The target is a nucleotidyltransferase family protein from Chlorobaculum.

Target sequence: MEIPLDMLRTICKECSVRKLSIVGSIARGDEGPESDVDLLVEFKRQGSPLRQYMETKKRFEKLFHRKVDLIERSAMRNKRFEASVLQDEKVIYEA

Starting nanobody, numbered sequentially along the chain: QVQLVESGGGLVQAGGSLRLSCAASGSISSFGAVGWYRQAPGKQRELVAVILNSGLRLYADSVEGRSTISSDNAKNTVYLQLSSLKPEDTAVYYCNAAPSRSSFPSEDGGYWGQGTQVTVSS

Modelled complex:
């Protein structure tokens, strides 16, 4: 899978992303050709979190041409789930 | 300590091709990613391409469609194939290896090579 760096950075800046990582099957290198893209995101503080989340998800789906599962780092509440997600984390943007 | 050595640079006519190599003294599978940077005279160093240990590849717009990053784990080498070269591609090309399995190339960290000069004549 190939990712355009400049557009990735543009989306992250415009959507106030502080840190973005790939997780899941793509991060492990065991994805199929139609696998969803699992992203772990940390936003800068913003006034409308739901709109920010929805817009960011849509922008990344357009970028990757695939369904994106966007996981917000601050929303992870289960320690076992969090540990599983972080085990494979590959950071691809950090402001 | 890990050493990175770039090679494959040189003088080439516009429209030509070069394959740059980044050979590592240790296993490249132990790095999170290997990236290629370039620095033209009087310019800041810029990230051109990255390959993650997962096989994920990222490219800057300036080389999109004209470059391919790849790795050969048996040879502990990462390659950058450049094609359709332009005078604007003239620079010293450096490889950078991210030191942990979860890190991304960074100007402030990791292991750096000494660089290889690419000169593209018009």
């Amino acid at each position: 899978m190939e990712i355009p760096l400049d557009m990735l950075r543009t989306i992250c800046k415009e959507c106030s992303v502080r840190k973005l990582s790939i997780v899941g099957s793509i991060a492990r290198g065991d994805e199929g050709p139609e696998s969803d893209v699992d992203l772990l995101v940390e936003f800068k503080r913003q006034g409308s979190p739901l709109r920010q989340y929805m817009e960011t998800k849509k922008r990344f789906e357009k970028l990757f041409h695939r369904k994106v599962d966007l996981i917000e780092r601050s929303a992870m509440r289960n320690k076992r789930f969090e540990a599983s997600v972080l085990q494979d984390e590959k950071v691809i943007y950090e402001a | 300590q890990v050493q990175l050595v770039e090679s494959g640079g040189g003088l080439v006519q516009a429209g030509g091709s070069l394959r740059l190599s980044c050979a590592a003294s240790g296993s490249i599978s132990s790095f999170g990613a290997v990236g290629w940077y370039r620095q033209a005279p009087g310019k800041q160093r810029e990230l051109v391409a990255v390959i993650l240990n997962s096989g994920l590849r990222l490219y800057a717009d300036s080389v999109e469609g004209r470059s391919t990053i790849s790795s050969d784990n048996a040879k502990n080498t990462v390659y950058l194939q450049l094609s359709s070269l332009k005078p604007e591609d003239t620079a010293v090309y450096y490889c950078n290896a991210a030191p942990s399995r979860s890190s991304f190339p960074s100007e402030d960290g990791g292991y750096w090579g000494q660089g290889t000069q690419v000169t593209v004549s018009s």

All structures and changes in binding described here are predictions, not measurements.

Relative to the starting design, R57L is predicted to bind worse. The binder's Arg57, in CDR2, pairs its backbone with target Met1 and Ile3, while its side chain packs against Glu2 and forms a salt bridge with it. Leucine cannot supply that charge, which may explain the loss, although the variant has no reliable pose to inspect.

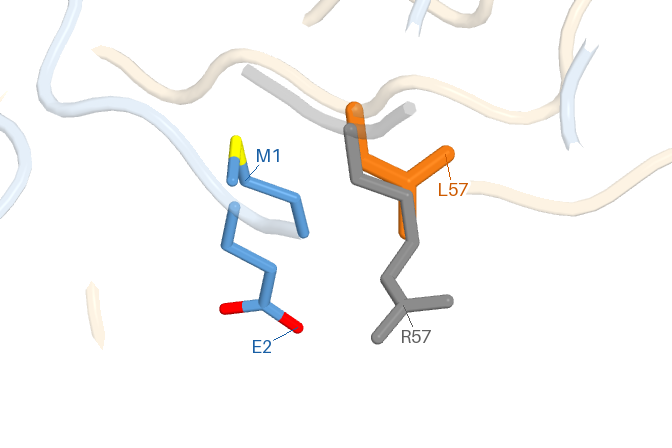
R57L beside target Met1 and Glu2, with the old side chain in gray, the new one in orange and target residues in blue. Each close-up shows one of several predicted models, with close polar atoms joined by dashes; the discussion ignores those that don't recur across predictions.

With S54E and L56K, the binder's predicted hold on the target is weaker. In CDR2, Ser54 rests against target Ala27, and Leu56 lies on the nonpolar side chains of Met1, Ile3 and Ile22. Both mutations bring charge to hydrophobic surface, and either could account for the uncertain placement of this candidate.

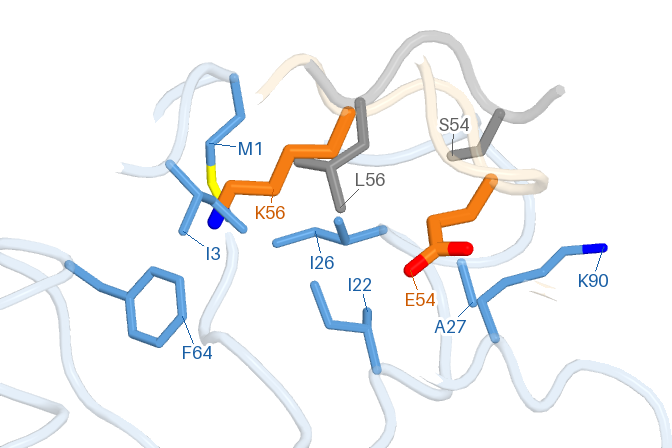
S54E and L56K, laid onto the earlier pose, near target Met1, Ile3, Ile22 and Ala27.

The candidate carrying S102N and S103R is predicted to bind more tightly than the running best. In CDR3, Ser103 has no lasting contact, whereas Arg103 reaches target Glu94 and forms a salt bridge. Asn102, like the serine before it, only grazes Glu89 and Val91. The new charge pair is the likelier cause, though it is not isolated, and both mutations are carried forward.

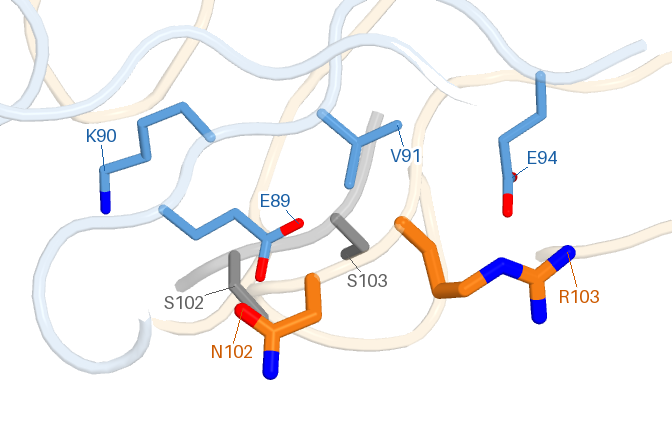
S102N and S103R with target Glu89, Lys90, Val91 and Glu94.

L56K on its own is predicted to bind far worse and is dropped. Lysine replaces the leucine that covers target Met1, Ile3 and Ile22, and no dependable pose results. Burying a charged amine without a partner is costly, which suggests that this patch needs a nonpolar side chain.

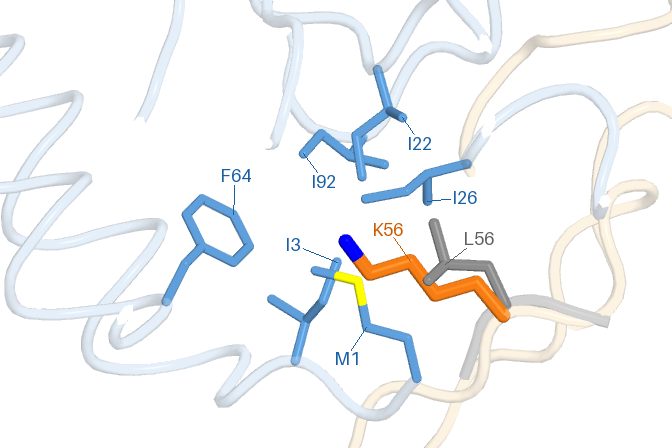
L56K, laid onto the earlier pose, among target Met1, Ile3, Ile22 and Ile26.

Relative to the running best, L56N with N102S is expected to bind far worse. The complex is not confidently modelled. Position 102 merely returns to its original serine at the interface margin, so suspicion falls on Asn56, whose polar amide is a poor match for target Met1, Ile3 and Ile22.

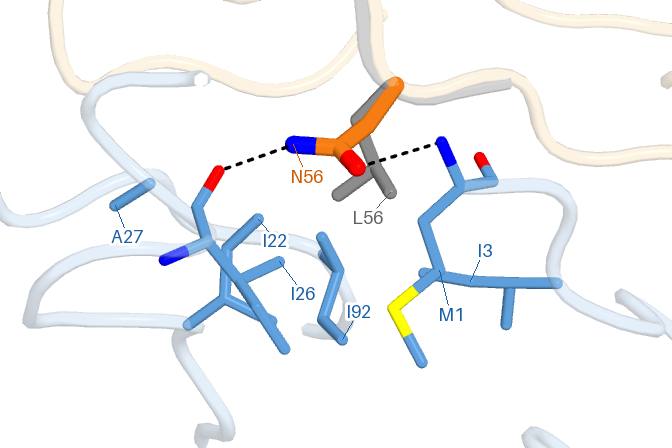
L56N with target Met1, Ile3, Ile22 and Ile26.

In the R103Y variant, the computed hold on the target is much weaker. Tyrosine cannot replace the salt bridge from Arg103 to target Glu94, and the pose becomes uncertain. Since the starting design docks with serine here, the bulky ring may impose a cost beyond the missing charge.

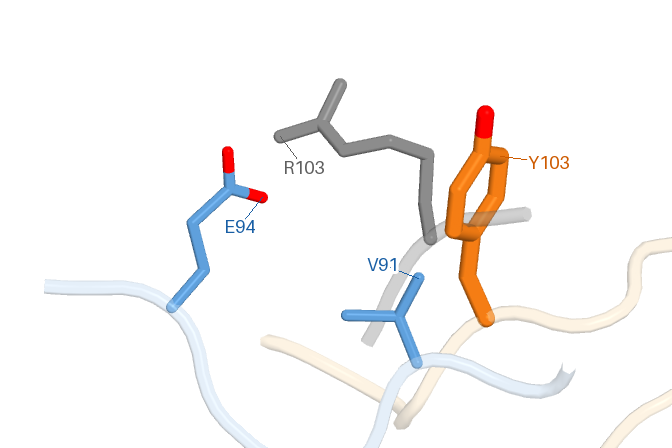
R103Y beside target Val91 and Glu94.

Taken alone, R57T is predicted to bind less tightly than the running best. Threonine generally suits a strand, but it is short and uncharged, and the model cannot place this candidate securely. As with leucine, losing the salt bridge to target Glu2 plausibly matters at this stage.

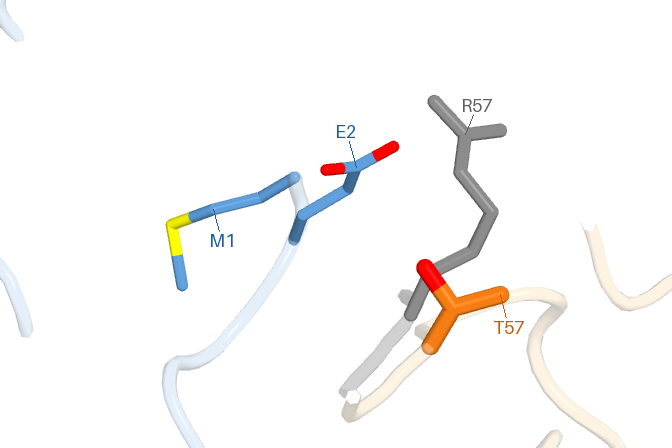
R57T beside target Met1 and Glu2.

The S54N and R57P candidate is expected to bind far worse and is set aside. Ser54 only brushes the target around Ala27, but Arg57 pairs its backbone with Met1 and Ile3. Proline has no amide hydrogen and restricts the backbone, making it the more likely reason that no convincing pose emerges.

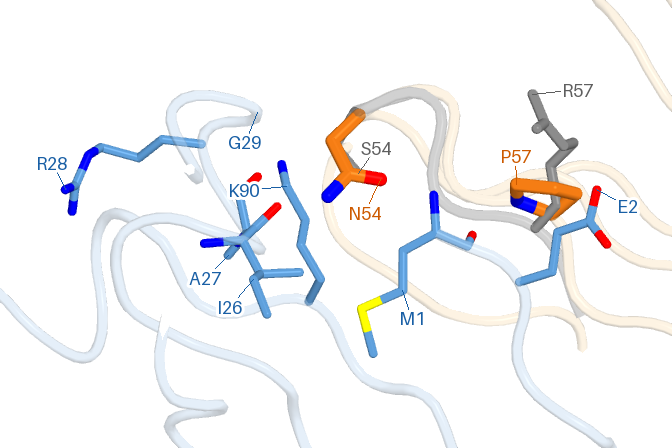
S54N and R57P, laid onto the earlier pose, near target Met1, Glu2, Ala27 and Gly29.

Compared with the running best, L58W is predicted to bind much worse. Leu58, in CDR2, packs against target Ile3 and Leu5. Tryptophan is also hydrophobic but considerably larger, so crowding beside the paired backbones is a reasonable inference, with no trustworthy pose to confirm it.

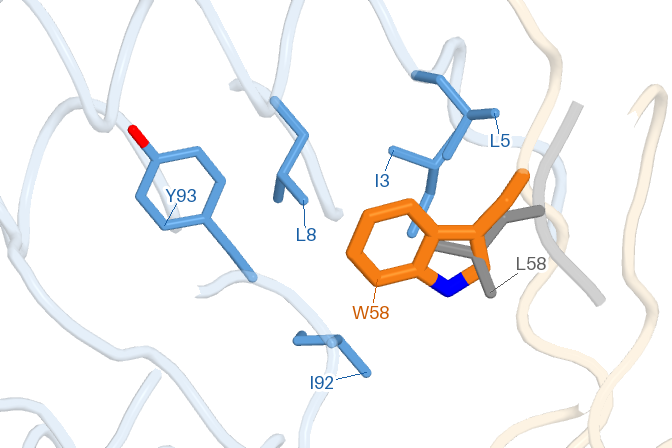
L58W with target Ile3, Leu5, Leu8 and Ile92.

With L56E, L58E and F104V together, the predicted hold is far weaker. Glutamates replace both leucines on the hydrophobic surface around target Ile3, and valine shortens the CDR3 side chain that covers Val91 and Ile92. The binder's position is unresolved, and the loss cannot be divided among the mutations.

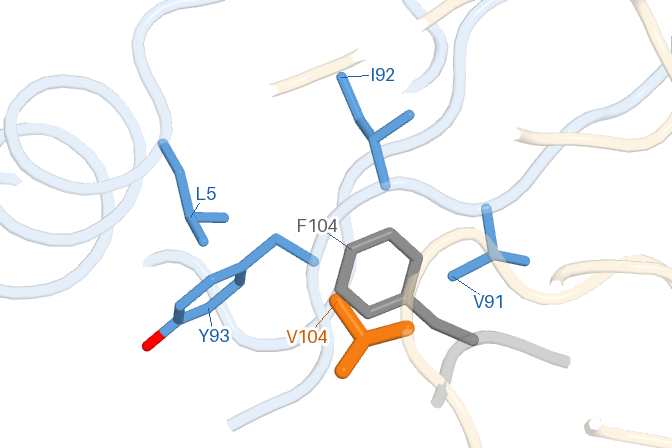
F104V, laid onto the earlier pose, near target Leu5, Val91, Ile92 and Tyr93.

By itself, F104Y is expected to bind far less tightly than the running best. Phe104 packs on target Val91 and Ile92, and adding just a hydroxyl leaves the model without a reliable complex. The ring's tip may lack room or a hydrogen-bonding partner, though the contacts do not settle this.

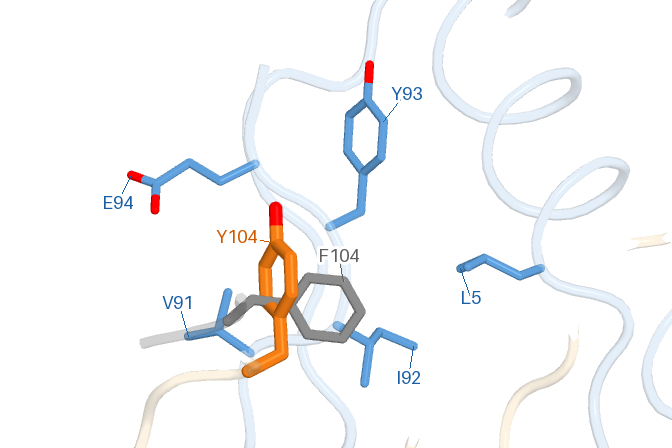
F104Y with target Leu5, Val91, Ile92, Tyr93 and Glu94.

G55R is predicted to bind far better and is kept. Gly55, in CDR2, makes no persistent contact. Arg55 forms a backbone hydrogen bond with target Met1, packs on Gly29 and hydrogen-bonds to its backbone, and makes a salt bridge with Glu31. Elsewhere, the binder's Leu52 and Leu58 gain packing on Ile92 and Leu56 on Lys90, while Arg57 stops packing on Glu2. Arginine appears to extend the backbone pairing and engage a neighbouring target loop.

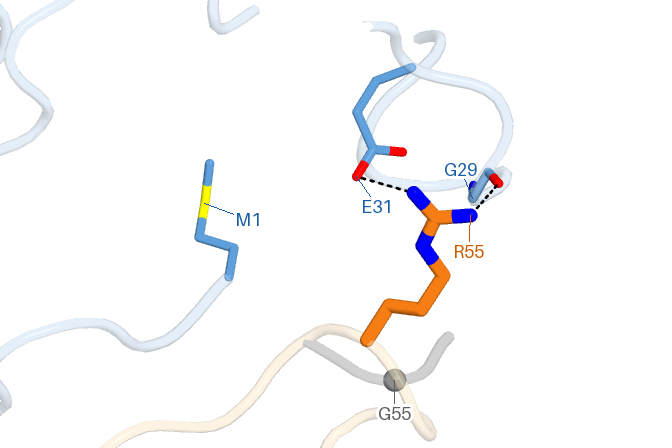
G55R with target Met1, Gly29 and Glu31.

Relative to the new running best, the combination of R55Y, L58G and Y59D is computed to bind far worse. Tyr55 retains the bond to target Met1 and the packing on Gly29, but loses the hydrogen bond to Gly29 and the Glu31 salt bridge. Gly58 gives up the packing on Ile3, Leu5 and Ile92. Asp59 keeps its backbone bonds to Ile3 and Leu5 but no longer lies against Glu2, which shares its charge. Despite small gains elsewhere, backbone pairing seems insufficient without side-chain support.

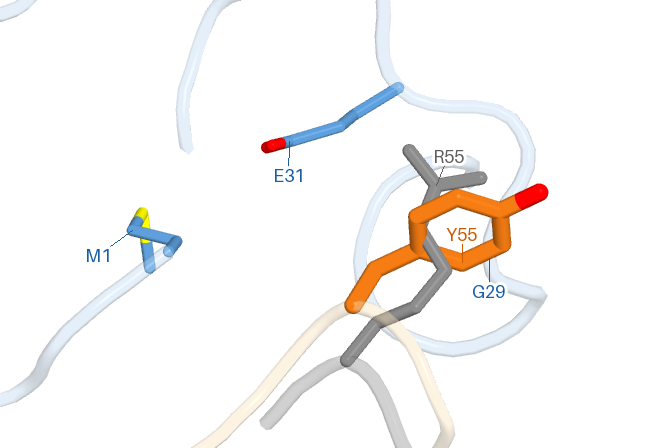
R55Y with target Met1, Gly29 and Glu31.

In the L56P and L58D variant, the modelled hold is much weaker. Leu56 now packs on target Met1 and Lys90, and Leu58 on Ile3, Leu5 and Ile92. Proline could distort the pairing segment, and aspartate would put charge on nonpolar surface. No credible pose is available to distinguish these effects.

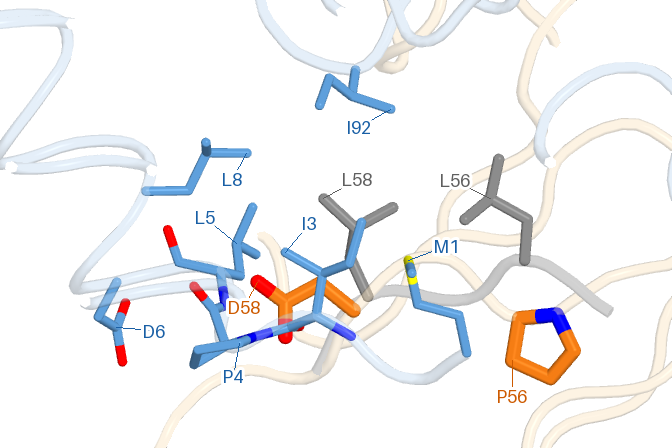
L56P and L58D, laid onto the earlier pose, near target Met1, Ile3, Leu5 and Ile92.

With R57K and F104L together, the candidate is predicted to bind far less tightly than the running best. Lys57 preserves the backbone pairing but packs on target Glu2 without a salt bridge. Leu104 still covers Val91 and Ile92, yet loses the packing and backbone hydrogen bond that Phe104 now makes with Glu94. Asn102 also loses a backbone hydrogen bond to Lys19, while Arg55 gains one to the Glu31 backbone. Loosening of CDR3 may contribute, but neither mutation is isolated.

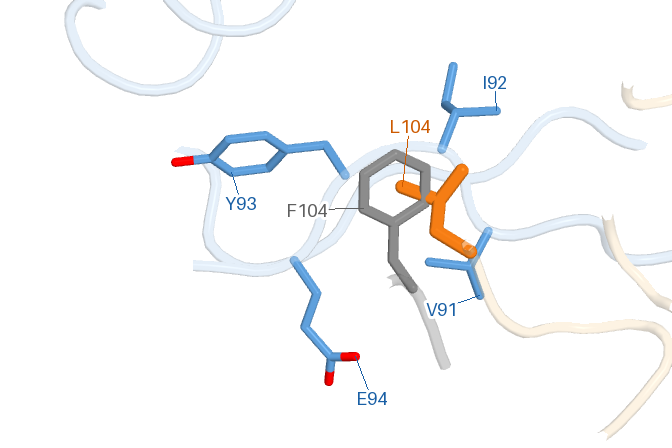
F104L with target Val91, Ile92, Tyr93 and Glu94.

The candidate with N53Q, L56F and Y59H is expected to bind far worse and is discarded. Asn53 is peripheral, whereas Leu56 packs on target Met1 and Lys90, and Tyr59 on Glu2. Phenylalanine may be too bulky at 56, or histidine may cover Glu2 less well, but the pose is too uncertain to say.

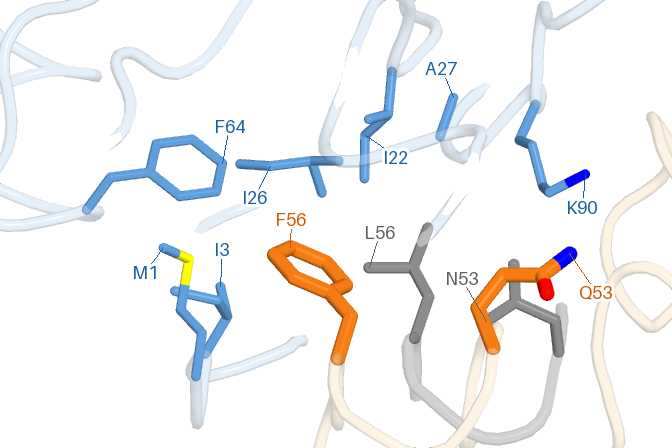
L56F and N53Q near target Met1, Ile3, Ile22, Ala27 and Lys90.

Relative to the running best, L56V with R101F is predicted to bind far worse. Val56 packs on target Ile22 but gives up Met1 and Lys90, suggesting that it is too short to span the site. In CDR3, Phe101 only skims the target near Glu89, as arginine does, so the contacts reveal little about its role.

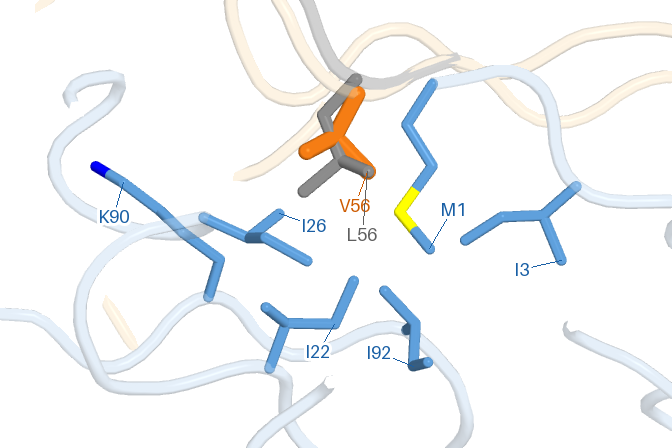
L56V among target Met1, Ile22, Ile26 and Lys90.

With N53S, L56I and R101T, the predicted hold on the target is stronger. Ile56 trades target Met1 for Ile22 and Ile26 while retaining Lys90, and the binder's Leu52 gains packing on Val91. Ser53 makes no sustained contact, and Thr101 just grazes Glu89. Isoleucine, branched like valine but a carbon longer, may fill the site better, although the gain belongs to the set. All three mutations are carried forward.

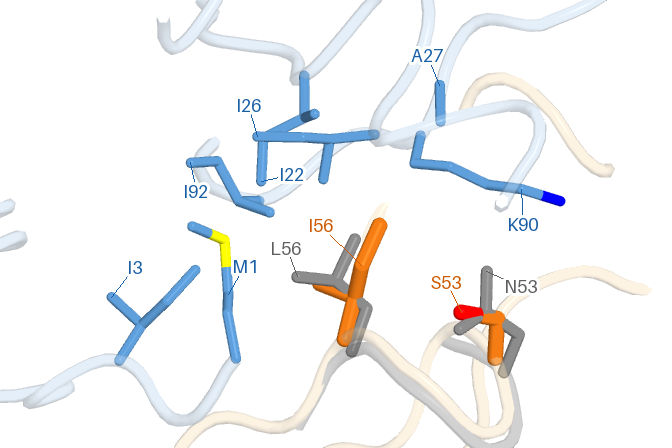
L56I and N53S near target Ile22, Ile26, Ala27 and Lys90.

The combination of S54R, R55H and R57L is expected to bind about as tightly as the running best, which stays in place. Position 54 remains out of steady contact. His55 keeps the bond to target Met1 and the packing on Gly29, but loses the Gly29 hydrogen bond and the Glu31 salt bridge. Leu57 retains the backbone pairing and adds packing on Glu2. Arg57 no longer forms a salt bridge in the running best, which may explain why leucine is tolerated here but not earlier.

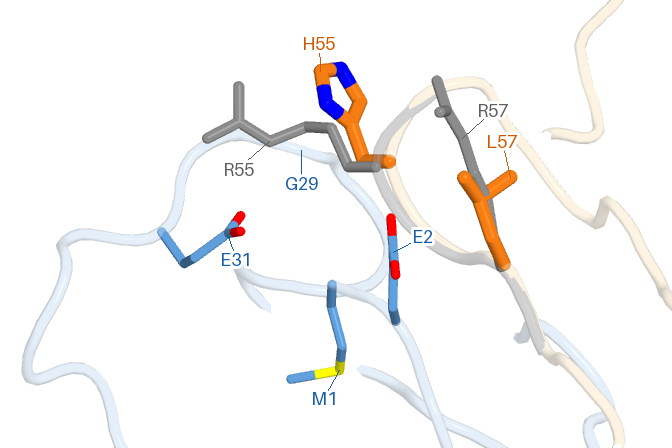
R55H and R57L with target Met1, Glu2, Gly29 and Glu31.

The best design overall carries N53S, G55R, L56I, R101T, S102N and S103R. It has a confidently modelled interface and is predicted to bind far better than the starting nanobody.

Final sequence: QVQLVESGGGLVQAGGSLRLSCAASGSISSFGAVGWYRQAPGKQRELVAVILSSRIRLYADSVEGRSTISSDNAKNTVYLQLSSLKPEDTAVYYCNAAPSTNRFPSEDGGYWGQGTQVTVSS

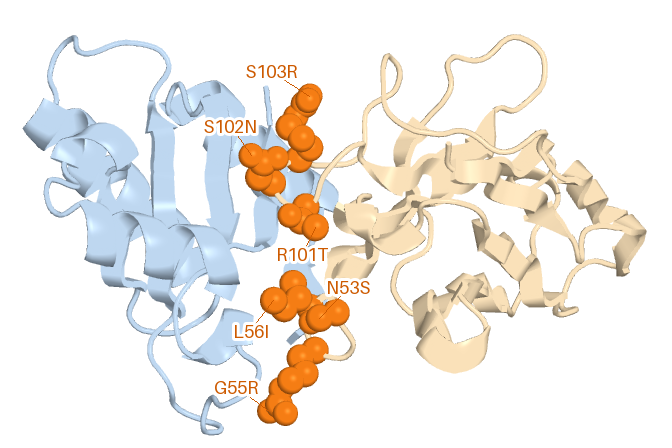
The whole final complex, with the target in pale blue, the binder in pale orange and side chains that differ from the start as orange spheres.

The predictions favor a binder that pairs CDR2 positions 55, 57 and 59 with the target's backbone from Met1 to Leu5 and supports that pairing with medium-sized aliphatic side chains. These are leucine at 52 against Lys90 to Ile92, isoleucine or leucine at 56 near Ile22 and Lys90, and leucine at 58 against Ile3, Leu5 and Ile92. Tyr59 covers target Glu2, while framework Leu47 and Asp61 meet the helix that begins at Leu5. In CDR3, the preference is for phenylalanine at 104 over Val91 and Ile92.

Around this core, the predictions favor arginine at 55 facing target Glu31 and at 103 facing Glu94. The Glu31 salt bridge may be dispensable, since a candidate with His55 holds level in combination with other mutations. Arginine at 57 appears most useful while it pairs with Glu2. The predictions disfavor charge at 56, tryptophan at 58 and tyrosine at 103 or 104. On the weaker evidence of combined mutations, they also argue against proline in the pairing segment, polar, aromatic or undersized residues at 56, glycine or acidic residues at 58, and smaller side chains at 104.